The target is a lysozyme inhibitor LprI family protein from Methylophaga.

Target sequence, possibly a single domain: MSVRGLFIILLCVSTTVSARDDCHHSETTVAMNQCLEQAFDKAETSMQRYLSASLKRYENNDEVFNSIHSAQHAWQRYRKHHCESLYSIWIEGTIRGPLTWRCLITETQKRRHQLWDSYLRFMDNSKPVLPEPQRP

Starting minibinder sequence: EEEEEEESAEIERLVDKYLEAYLEAADDDDDDELDIESLAQIILQAFFENNGLEFDFETEDEDAGNLLEFIIDLLRRRLQ

The predicted pose of the binder on its target:
């Protein structure tokens, strides 16, 4: 009697977290907003580390160095307007604060990964200048 | 004494280079607030890397804090 091989198709779904934070344990809206503000400060500091490394790597290439500054400025304007538009959607809801904070955290964590992917990798996939940051 | 003068000159060179590029990027937006503290931290990190020093955002270091304030002061004076 032959035994047929069993194959298992594992479908891994549901990494739908748009922002990485630990603030869902907060008991009140005030406490949640305070936690999210701290999470945003952490995301900003981490992105600035990757921005600084990107600028340093290209410090002696004025065209790239200047374009990184321009791209960062344009991105910061994008983040501001995008997250403000979400705030405006919820003009009368208590969810307004947390949604805005999570927008800011998500966009900042995305930018951090873009900086890594664009400026801190090598084409041969050797060890990057900084470790790949966690995606939101 | 002479080491301090060399460090100050290097910091001023970094300030001039990084501030020029930062302002060029922001030139077309009158509503854009300048983030001098963040720019100063970027400059301080570049200074530490140039000198083979590790920069740790989580460790409070009196000398690093003093250099950061010096860079902030330089940036503010150049913006007058």
């Amino acid at each position: 009697m032959s035994v047929r091989g069993l194959f298992i198709i594992l479908l891994c779904v549901s990494t739908t977290v748009s922002a990485r934070d630990d603030c869902h344990h907060s008991e009140t809206t005030v406490a949640m907003n305070q936690c999210l503000e701290q999470a945003f400060d952490k995301a900003e500091t981490s992105m600035q580390r990757y921005l600084s490394a990107s600028l340093k790597r290209y410090e002696n290439n004025d065209e790239v160095f200047n374009s990184i500054h321009s791209a960062q400025h344009a991105w910061q304007r994008y983040r501001k307007h995008h997250c403000e538009s979400l705030y405006s959607i919820w003009i009368e809801g208590t969810i307004r604060g947390p949604l805005t904070w999570r927008c800011l955290i998500t966009e900042t964590q995305k930018r951090r990964h873009q900086l890594w992917d664009s400026y801190l990798r090598f084409m041969d996939n050797s060890k990057p200048v900084l470790p790949e940051p966690q995606r939101p | 004494e002479e080491e301090e003068e060399e460090e100050s000159a290097e910091i001023e060179r970094l300030v001039d280079k990084y501030l020029e590029a930062y302002l060029e990027a922001a030139d077309d937006d009158d509503d854009d607030e300048l983030d001098i503290e963040s720019l100063a931290q970027i400059i301080l990190q570049a200074f530490f890397e140039n000198n083979g020093l590790e920069f740790d955002f989580e460790t409070e270091d009196e000398d690093a804090g003093n250099l950061l304030e010096f860079i902030i002061d330089l940036l503010r004076r150049r913006l007058q």

The structures and binding effects described here may be plausible, but all are computed predictions rather than measurements.

## Variant 1

What does Gln45Phe, in the binder's second helix, do to affinity?

Result: Predicted affinity rises, and this variant becomes the baseline. Gln45 touches and hydrogen-bonds to target Ser52, whereas the phenylalanine ring spreads across target Thr45, Gln48, Arg49 and Ser52. That broader packing probably outweighs the lost bond. The binder also shifts, giving its Ile42 and Ala46 backbone hydrogen bonds to Ser52 but bringing its Asp35 near the like-charged target Glu44.

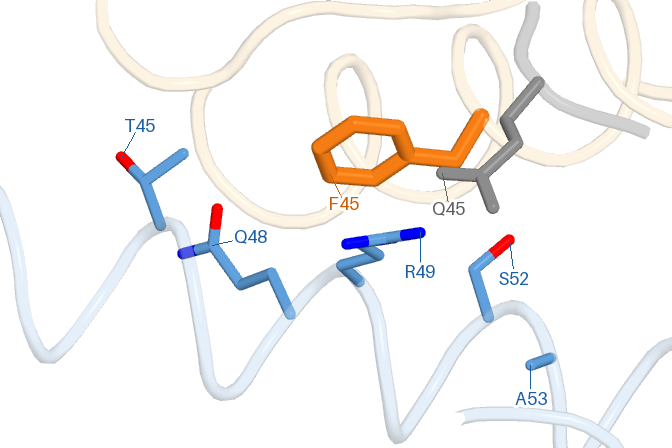
Gln45Phe, with the old side chain in gray, the new one in orange, and target Thr45, Gln48, Arg49, Ser52 and Ala53 in blue. In every panel, a dashed line is a polar contact in that particular model; a bond that most other predictions lack is treated as absent in the text.

## Variant 2

How does the binder fare with Ala21Ser+Glu24Leu in its first helix?

Result: The pair is predicted to be tolerated, without benefit, so the baseline stays. Serine keeps alanine's packing against target Phe65 and His69 and adds a hydrogen bond to Asn66. Binder Glu24 only grazes Asn66, and leucine finds no lasting partner. The new bond may merely replace one to water.

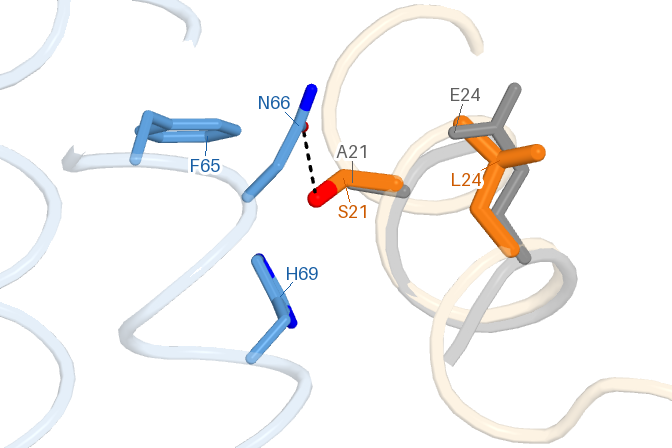
Ala21Ser+Glu24Leu beside target Phe65, Asn66 and His69.

## Variant 3

What follows from Lys17Arg+Tyr18Val, at neighboring positions in the first helix?

Result: Predicted affinity falls sharply, and the pair is dropped. In the baseline, Lys17 hydrogen-bonds to the backbone of target Glu59 and forms a salt bridge with Asp62, while Tyr18 rests on target Leu55 and Phe65. The variant has no reliable modelled placement. Arginine preserves the charge, but valine may be too short to cover that hydrophobic patch.

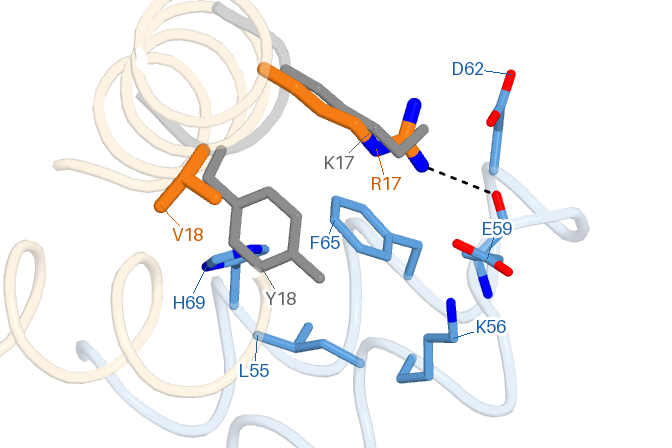
Lys17Arg+Tyr18Val with target Leu55, Glu59, Asp62 and Phe65.

## Variant 4

Does Lys17His+Gln41Ile, one mutation in each helix, alter binding?

Result: Expected affinity is about the same, and the baseline stands. Histidine retains lysine's packing against target Glu59 and Phe65 but loses its hydrogen bond and salt bridge. Isoleucine lies against target Gln48, as glutamine does. Either those polar links add little, or the two mutations offset each other.

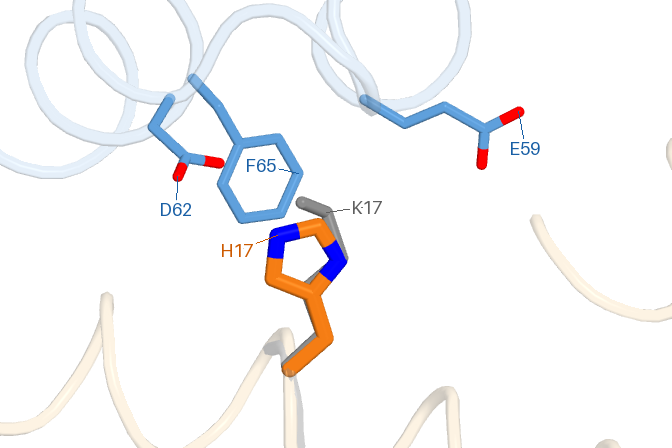
Lys17His near target Glu59, Asp62 and Phe65, with the old binder overlaid on the new pose.

## Variant 5

What is the effect of Asp32Ser+Ile42Arg in the second helix?

Result: The combination is predicted to be severely damaging and is discarded. Baseline Asp32 hydrogen-bonds to target His73 and pairs with Arg77, while Ile42 nestles against target Gln48, Leu51 and Ser52. The new contacts are too uncertain to describe. Removing a salt bridge and forcing a long, charged side chain against a leucine could both be costly.

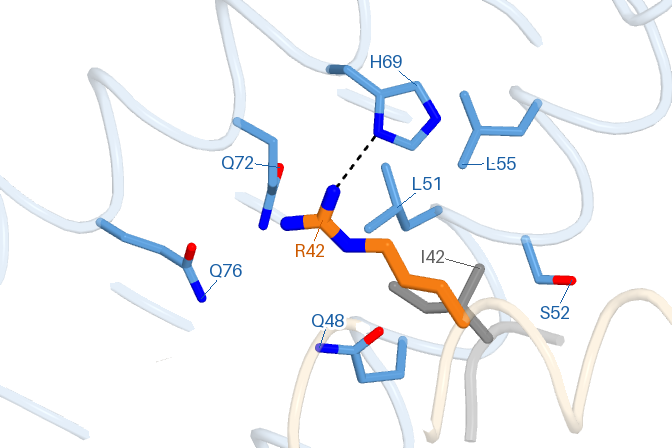
Ile42Arg among target Gln48, Leu51, Ser52 and Leu55.

## Variant 6

How does Ala21Leu+Ala25Thr+Asp32Leu+Gln41Trp, spread over both helices, compare with the baseline?

Result: It is expected to reduce affinity greatly and is not kept. The baseline's two alanines sit against target His69, its Asp32 engages target His73 and Arg77, and its Gln41 touches target Gln48. No dependable complex emerges for the variant. Crowding by larger side chains and loss of the acid are both plausible causes.

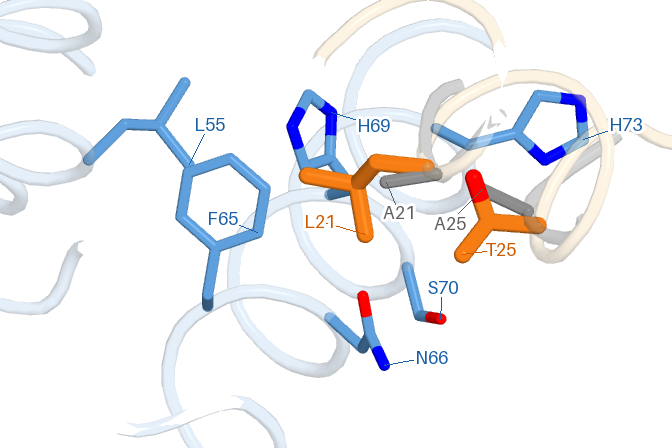
Ala21Leu+Ala25Thr near target Phe65, His69 and His73, with the variant overlaid on the earlier design's pose.

## Variant 7

What happens with Ala26Thr+Gln41Leu, in the connecting loop and second helix?

Result: Predicted affinity holds steady, and the baseline is retained. Threonine packs against target His73, which alanine only brushes, while leucine trades glutamine's contact with target Gln48 for one with Thr45. Both positions seem to allow modest changes.

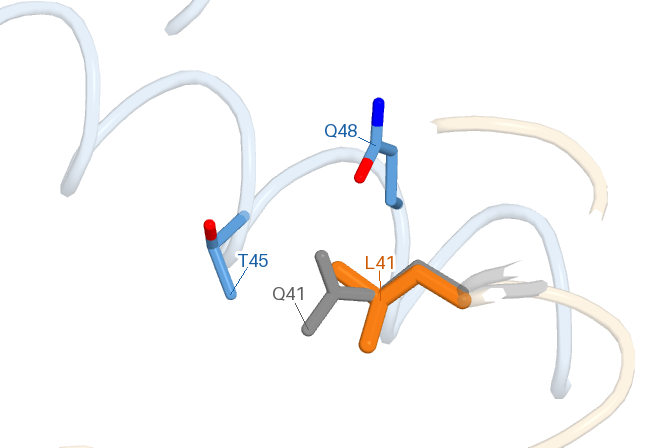
Gln41Leu beside target Thr45 and Gln48.

## Variant 8

What does Ala21Lys+Ala25Tyr do in the first helix?

Result: A large fall in affinity is predicted, so both alanines stay. Their methyl groups meet the target directly, Ala21 at Phe65 and His69, and Ala25 at His69. The variant cannot be placed with confidence. As in variant 6, the helix may lie too close to the target to accommodate long or bulky side chains.

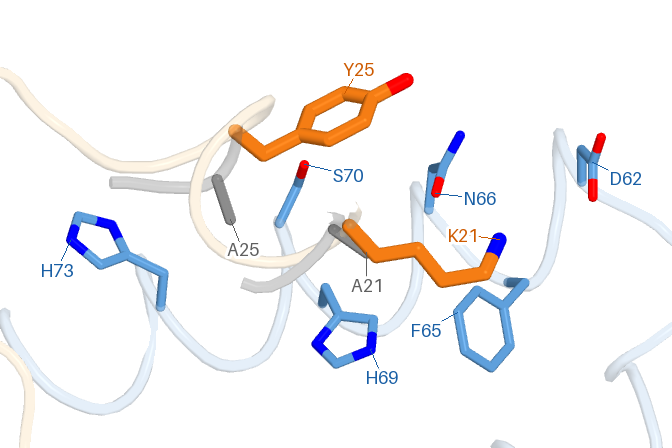
Ala21Lys+Ala25Tyr near target Phe65, His69 and His73, with the variant overlaid on the earlier design's pose.

## Variant 9

How does binding respond to Lys17Arg+Ile42Val, one mutation per helix?

Result: The pair is expected to enhance affinity and joins the baseline. Arginine keeps lysine's links to target Asp62, Phe65 and the Glu59 backbone. Valine preserves isoleucine's contacts with target Gln48, Leu51 and Ser52. Elsewhere, binder Gln41 gains a hydrogen bond to target Thr45. Such similar contacts do not clearly explain the gain, but the acceptance of Arg17 here casts suspicion on Tyr18Val in variant 3.

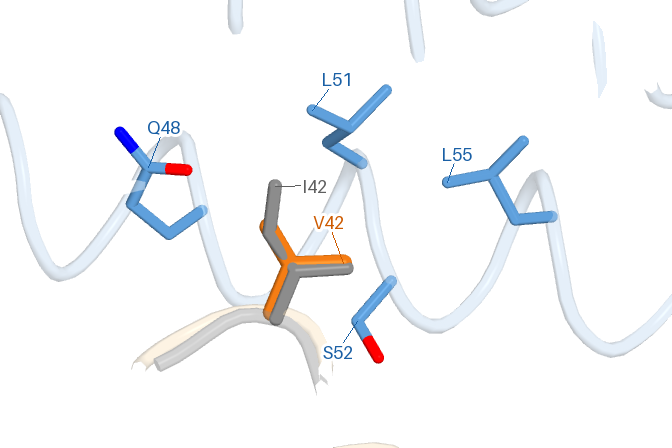
Ile42Val with target Gln48, Leu51, Ser52 and Leu55.

## Variant 10

What comes of Asp27Gly+Glu33Asp+Phe45Ser+Glu49Gln, in the connecting loop and second helix?

Result: Predicted affinity falls steeply, leaving the baseline in place. Serine hydrogen-bonds to target Ser52 but gives up the ring's broad packing. Binder positions 27, 33 and 49 make at most glancing contacts, before or after. Binder Gln41 loses its bond to target Thr45, while Phe57 gains contact with target Gln48. Losing the ring is a likely contributor, given variant 1.

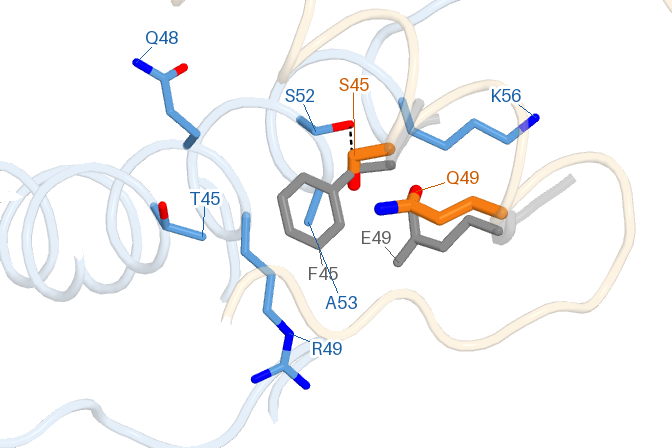
Phe45Ser+Glu49Gln facing target Thr45, Gln48, Arg49, Ser52 and Lys56.

## Variant 11

Does Tyr18Leu+Ala21Ser, in the first helix, change affinity?

Result: These mutations are predicted to be highly damaging and are set aside. Baseline Tyr18 and Ala21 together cover target Leu55, Phe65 and His69, but where the variant sits is unclear. Since Ala21Ser is tolerated in variant 2, a reasonable inference is that leucine, although hydrophobic, cannot match tyrosine's reach and flat ring.

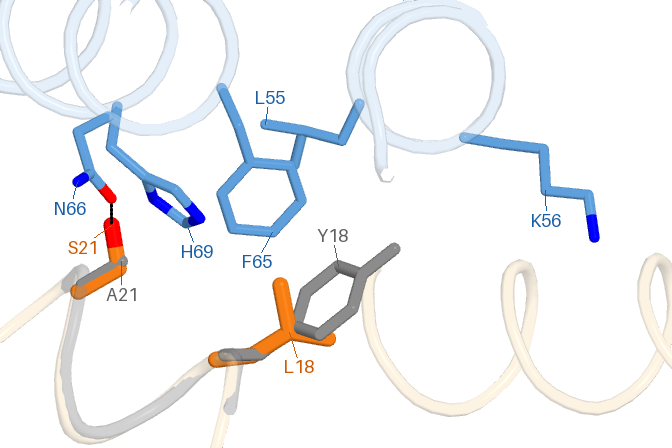
Tyr18Leu+Ala21Ser beside target Leu55, Phe65, Asn66 and His69.

## Variant 12

How does the binder fare with Ala25Leu+Phe45Trp+Glu49Asp+Asn50Thr across its two helices?

Result: Affinity is expected to fall far below the baseline's, and nothing is carried forward. Before mutation, Ala25 meets target His69 and His73, Phe45 covers the patch around target Arg49, and Asn50 hydrogen-bonds to target Lys56, which Glu49 skims. No trustworthy arrangement is found afterward. Excess bulk at 25 or 45 and shorter reach at 50 could each contribute.

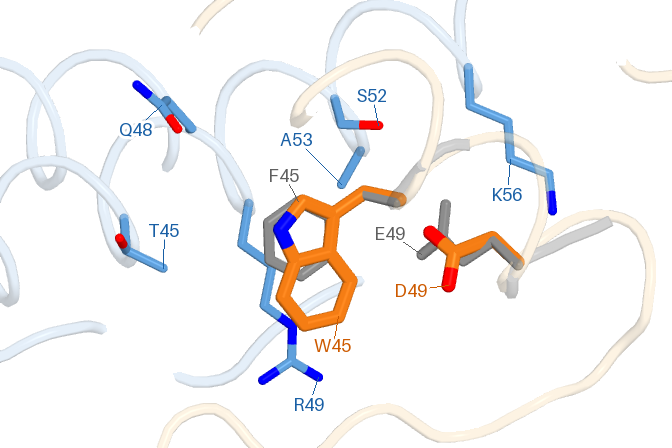
Phe45Trp+Glu49Asp with target Thr45, Gln48, Arg49, Ser52 and Lys56.

## Variant 13

What follows from Arg17Tyr+Ala25Tyr+Glu33Asp+Phe57Met, spanning both helices and a later loop?

Result: This set is expected to reduce affinity markedly and is dropped. In the baseline, Arg17 pairs with target Asp62, Ala25 lies against target His69, Glu33 grazes target Lys80, and Phe57 touches target Thr45. The variant's contacts are unresolved. Tyrosine cannot supply the salt bridge at 17 and may again crowd position 25, though neither effect is isolated.

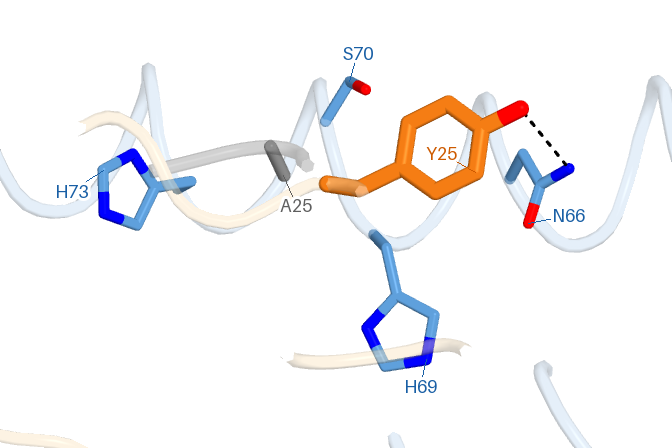
Ala25Tyr near target Asn66, His69, Ser70 and His73.

## Variant 14

What is the effect of Asp35Asn+Leu44Met+Phe45Met+Phe57Pro, in the second helix and the loop beyond?

Result: Predicted affinity falls, so the baseline remains. Met45 misses target Thr45, which the ring reaches, and binder Gln41 loses its bond to that residue, although Pro57 still touches it. Asn35 removes a repulsion with target Glu44 but also a hydrogen bond to Gln76. Position 44 of the binder makes no stable contact either way. Thinner coverage of Thr45 may explain the decline.

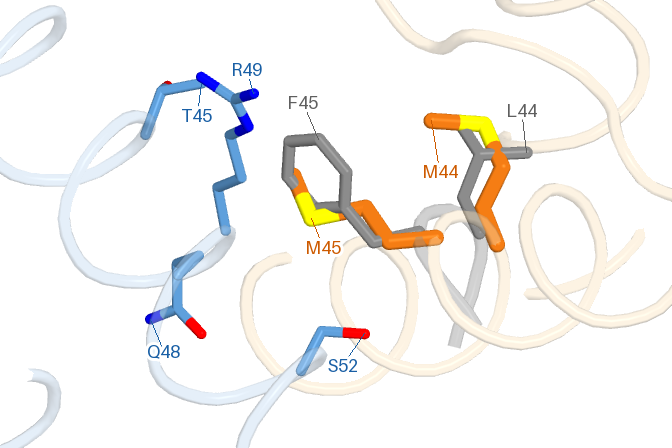
Leu44Met+Phe45Met with target Thr45, Gln48, Arg49 and Ser52.

## Variant 15

What happens with Tyr22Phe+Asp30Pro+Phe45Tyr+Glu49Ile, in both helices and the loop between them?

Result: The set is predicted to be damaging and is not adopted. Proline removes Asp30's salt bridge to target Arg77. Tyr45 lacks phenylalanine's contact with target Thr45, and binder Gln41 again loses its bond there. Either ring at 22 only brushes target His69. New packing of Ile49 against target Lys56, and of Ala26 against target His73, apparently fails to compensate.

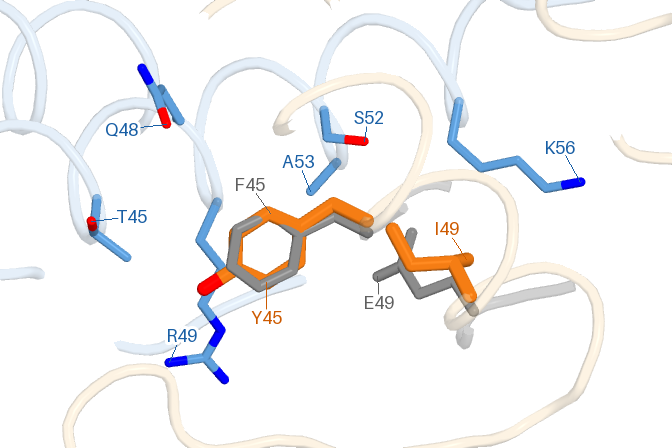
Phe45Tyr+Glu49Ile facing target Thr45, Gln48, Arg49, Ser52 and Lys56.

## Variant 16

How does Tyr22Asp+Asp35Asn+Ala46Val+Glu49Ala, across both helices, compare with the baseline?

Result: It is predicted to be advantageous, and all four mutations are kept. Where Tyr22 hardly reaches target His69, aspartate packs against and hydrogen-bonds to His73, which binder Ala25 now also leans on. Asn35 sheds the repulsion with target Glu44 and the bond to Gln76. Val46 packs against target Ser52, though the backbone bonds from binder positions 42 and 46 disappear. Ala49 meets target Lys56 more fully than glutamate does. Closer fit and less repulsion may act together.

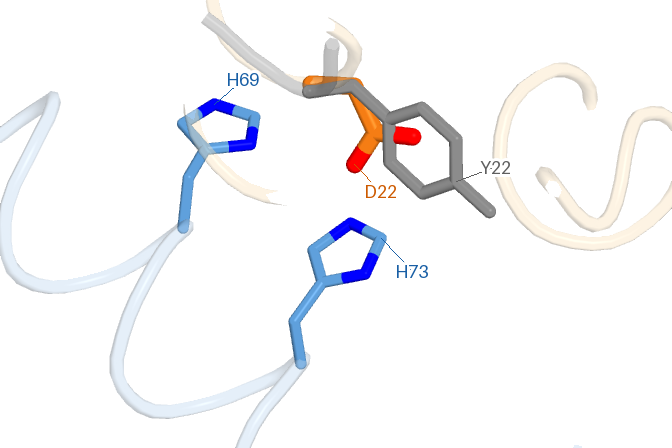
Tyr22Asp beside target His69 and His73.

## Variant 17

What does Leu34Glu+Glu58Asp do, in the second helix and the following loop?

Result: Predicted affinity rises, and the pair enters the baseline. Neither original residue engages the target consistently, but Glu34 hydrogen-bonds to target Gln76 and Asp58 forms a salt bridge with target Lys42. Binder Tyr18 and Asp22 gain hydrogen bonds to target Glu59 and His69, respectively. Meanwhile, Gln41 loses its bond to target Thr45, and Val42 its contact with target Gln48. The added polar links plausibly outweigh these losses.

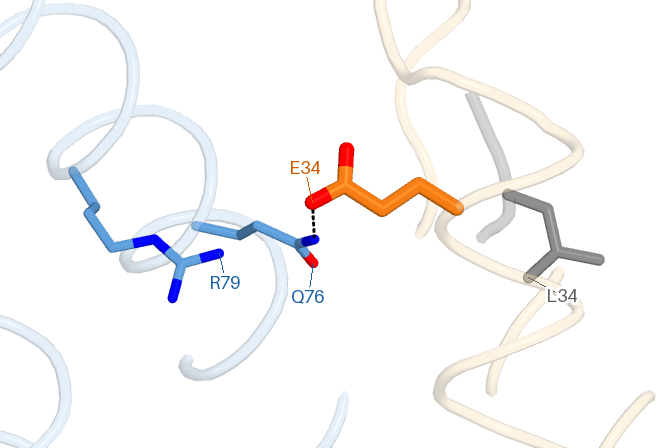
Leu34Glu near target Gln76 and Arg79, with the old binder overlaid on the new pose.

## Variant 18

How does binding respond to Tyr18Val+Asp22His+Ser38Tyr+Val42Leu, two mutations per helix?

Result: A large reduction in affinity is expected, and the baseline stands. Its Tyr18 hydrogen-bonds to target Glu59, its Asp22 to His69 and His73, and its Ser38 to Gln48, while its Val42 rests on Leu51 and Ser52. The variant yields no convincing bound structure. Lost bonds, the missing ring at 18 and added bulk could all matter.

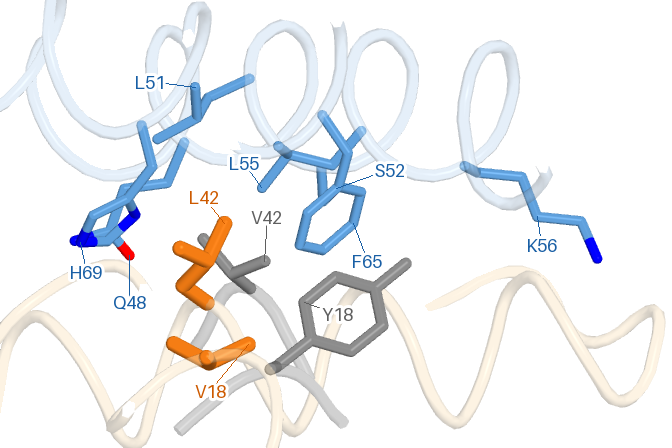
Tyr18Val+Val42Leu among target Leu51, Ser52, Leu55 and Phe65.

## What the predictions favor

The best design carries Lys17Arg+Tyr22Asp+Leu34Glu+Asp35Asn+Ile42Val+Gln45Phe+Ala46Val+Glu49Ala+Glu58Asp. Its predicted affinity is far above the starting design's, and its interface is modelled with confidence.

Final sequence: EEEEEEESAEIERLVDRYLEADLEAADDDDDDEENIESLAQVILFVFFANNGLEFDFDTEDEDAGNLLEFIIDLLRRRLQ

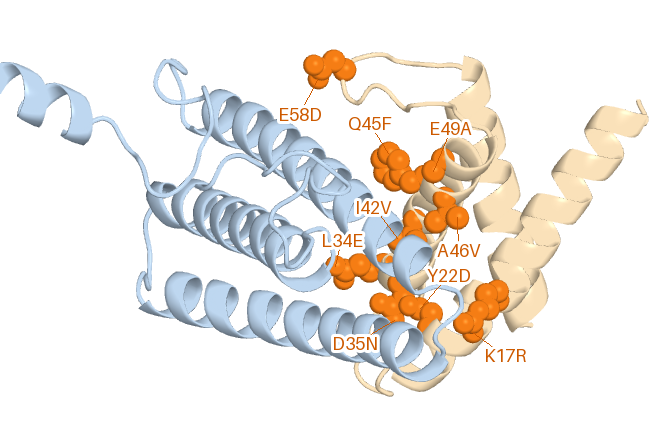
The final complex, with the target in pale blue, the binder in pale orange and the mutated side chains as orange spheres.

The predictions favor two aromatic anchors on the binder: Phe45 across target Thr45, Gln48, Arg49 and Ser52, and Tyr18 on target Leu55, Glu59 and Phe65. Only Gln45Phe is tested alone, so the other preferences are inferred from combinations. Compact side chains suit the close approaches, with Ala21 and Ala25 against target His69, and Val42 and Val46 against target Ser52.

Around this core, the predictions favor complementary polar groups. Binder Arg17 pairs with target Asp62, loop residues Asp27 and Asp30 with target Arg77, and Asp58 with target Lys42. Binder Asp22 hydrogen-bonds to target His69 and His73, while Glu34, Ser38 and Asn50 do so to target Gln76, Gln48 and Lys56, respectively.

The changes to avoid are those seen only in variants with lower predicted affinity, chiefly replacing Tyr18 or Phe45, putting bulky residues at 21 or 25, placing arginine at 42, and removing the acids that face target Arg77.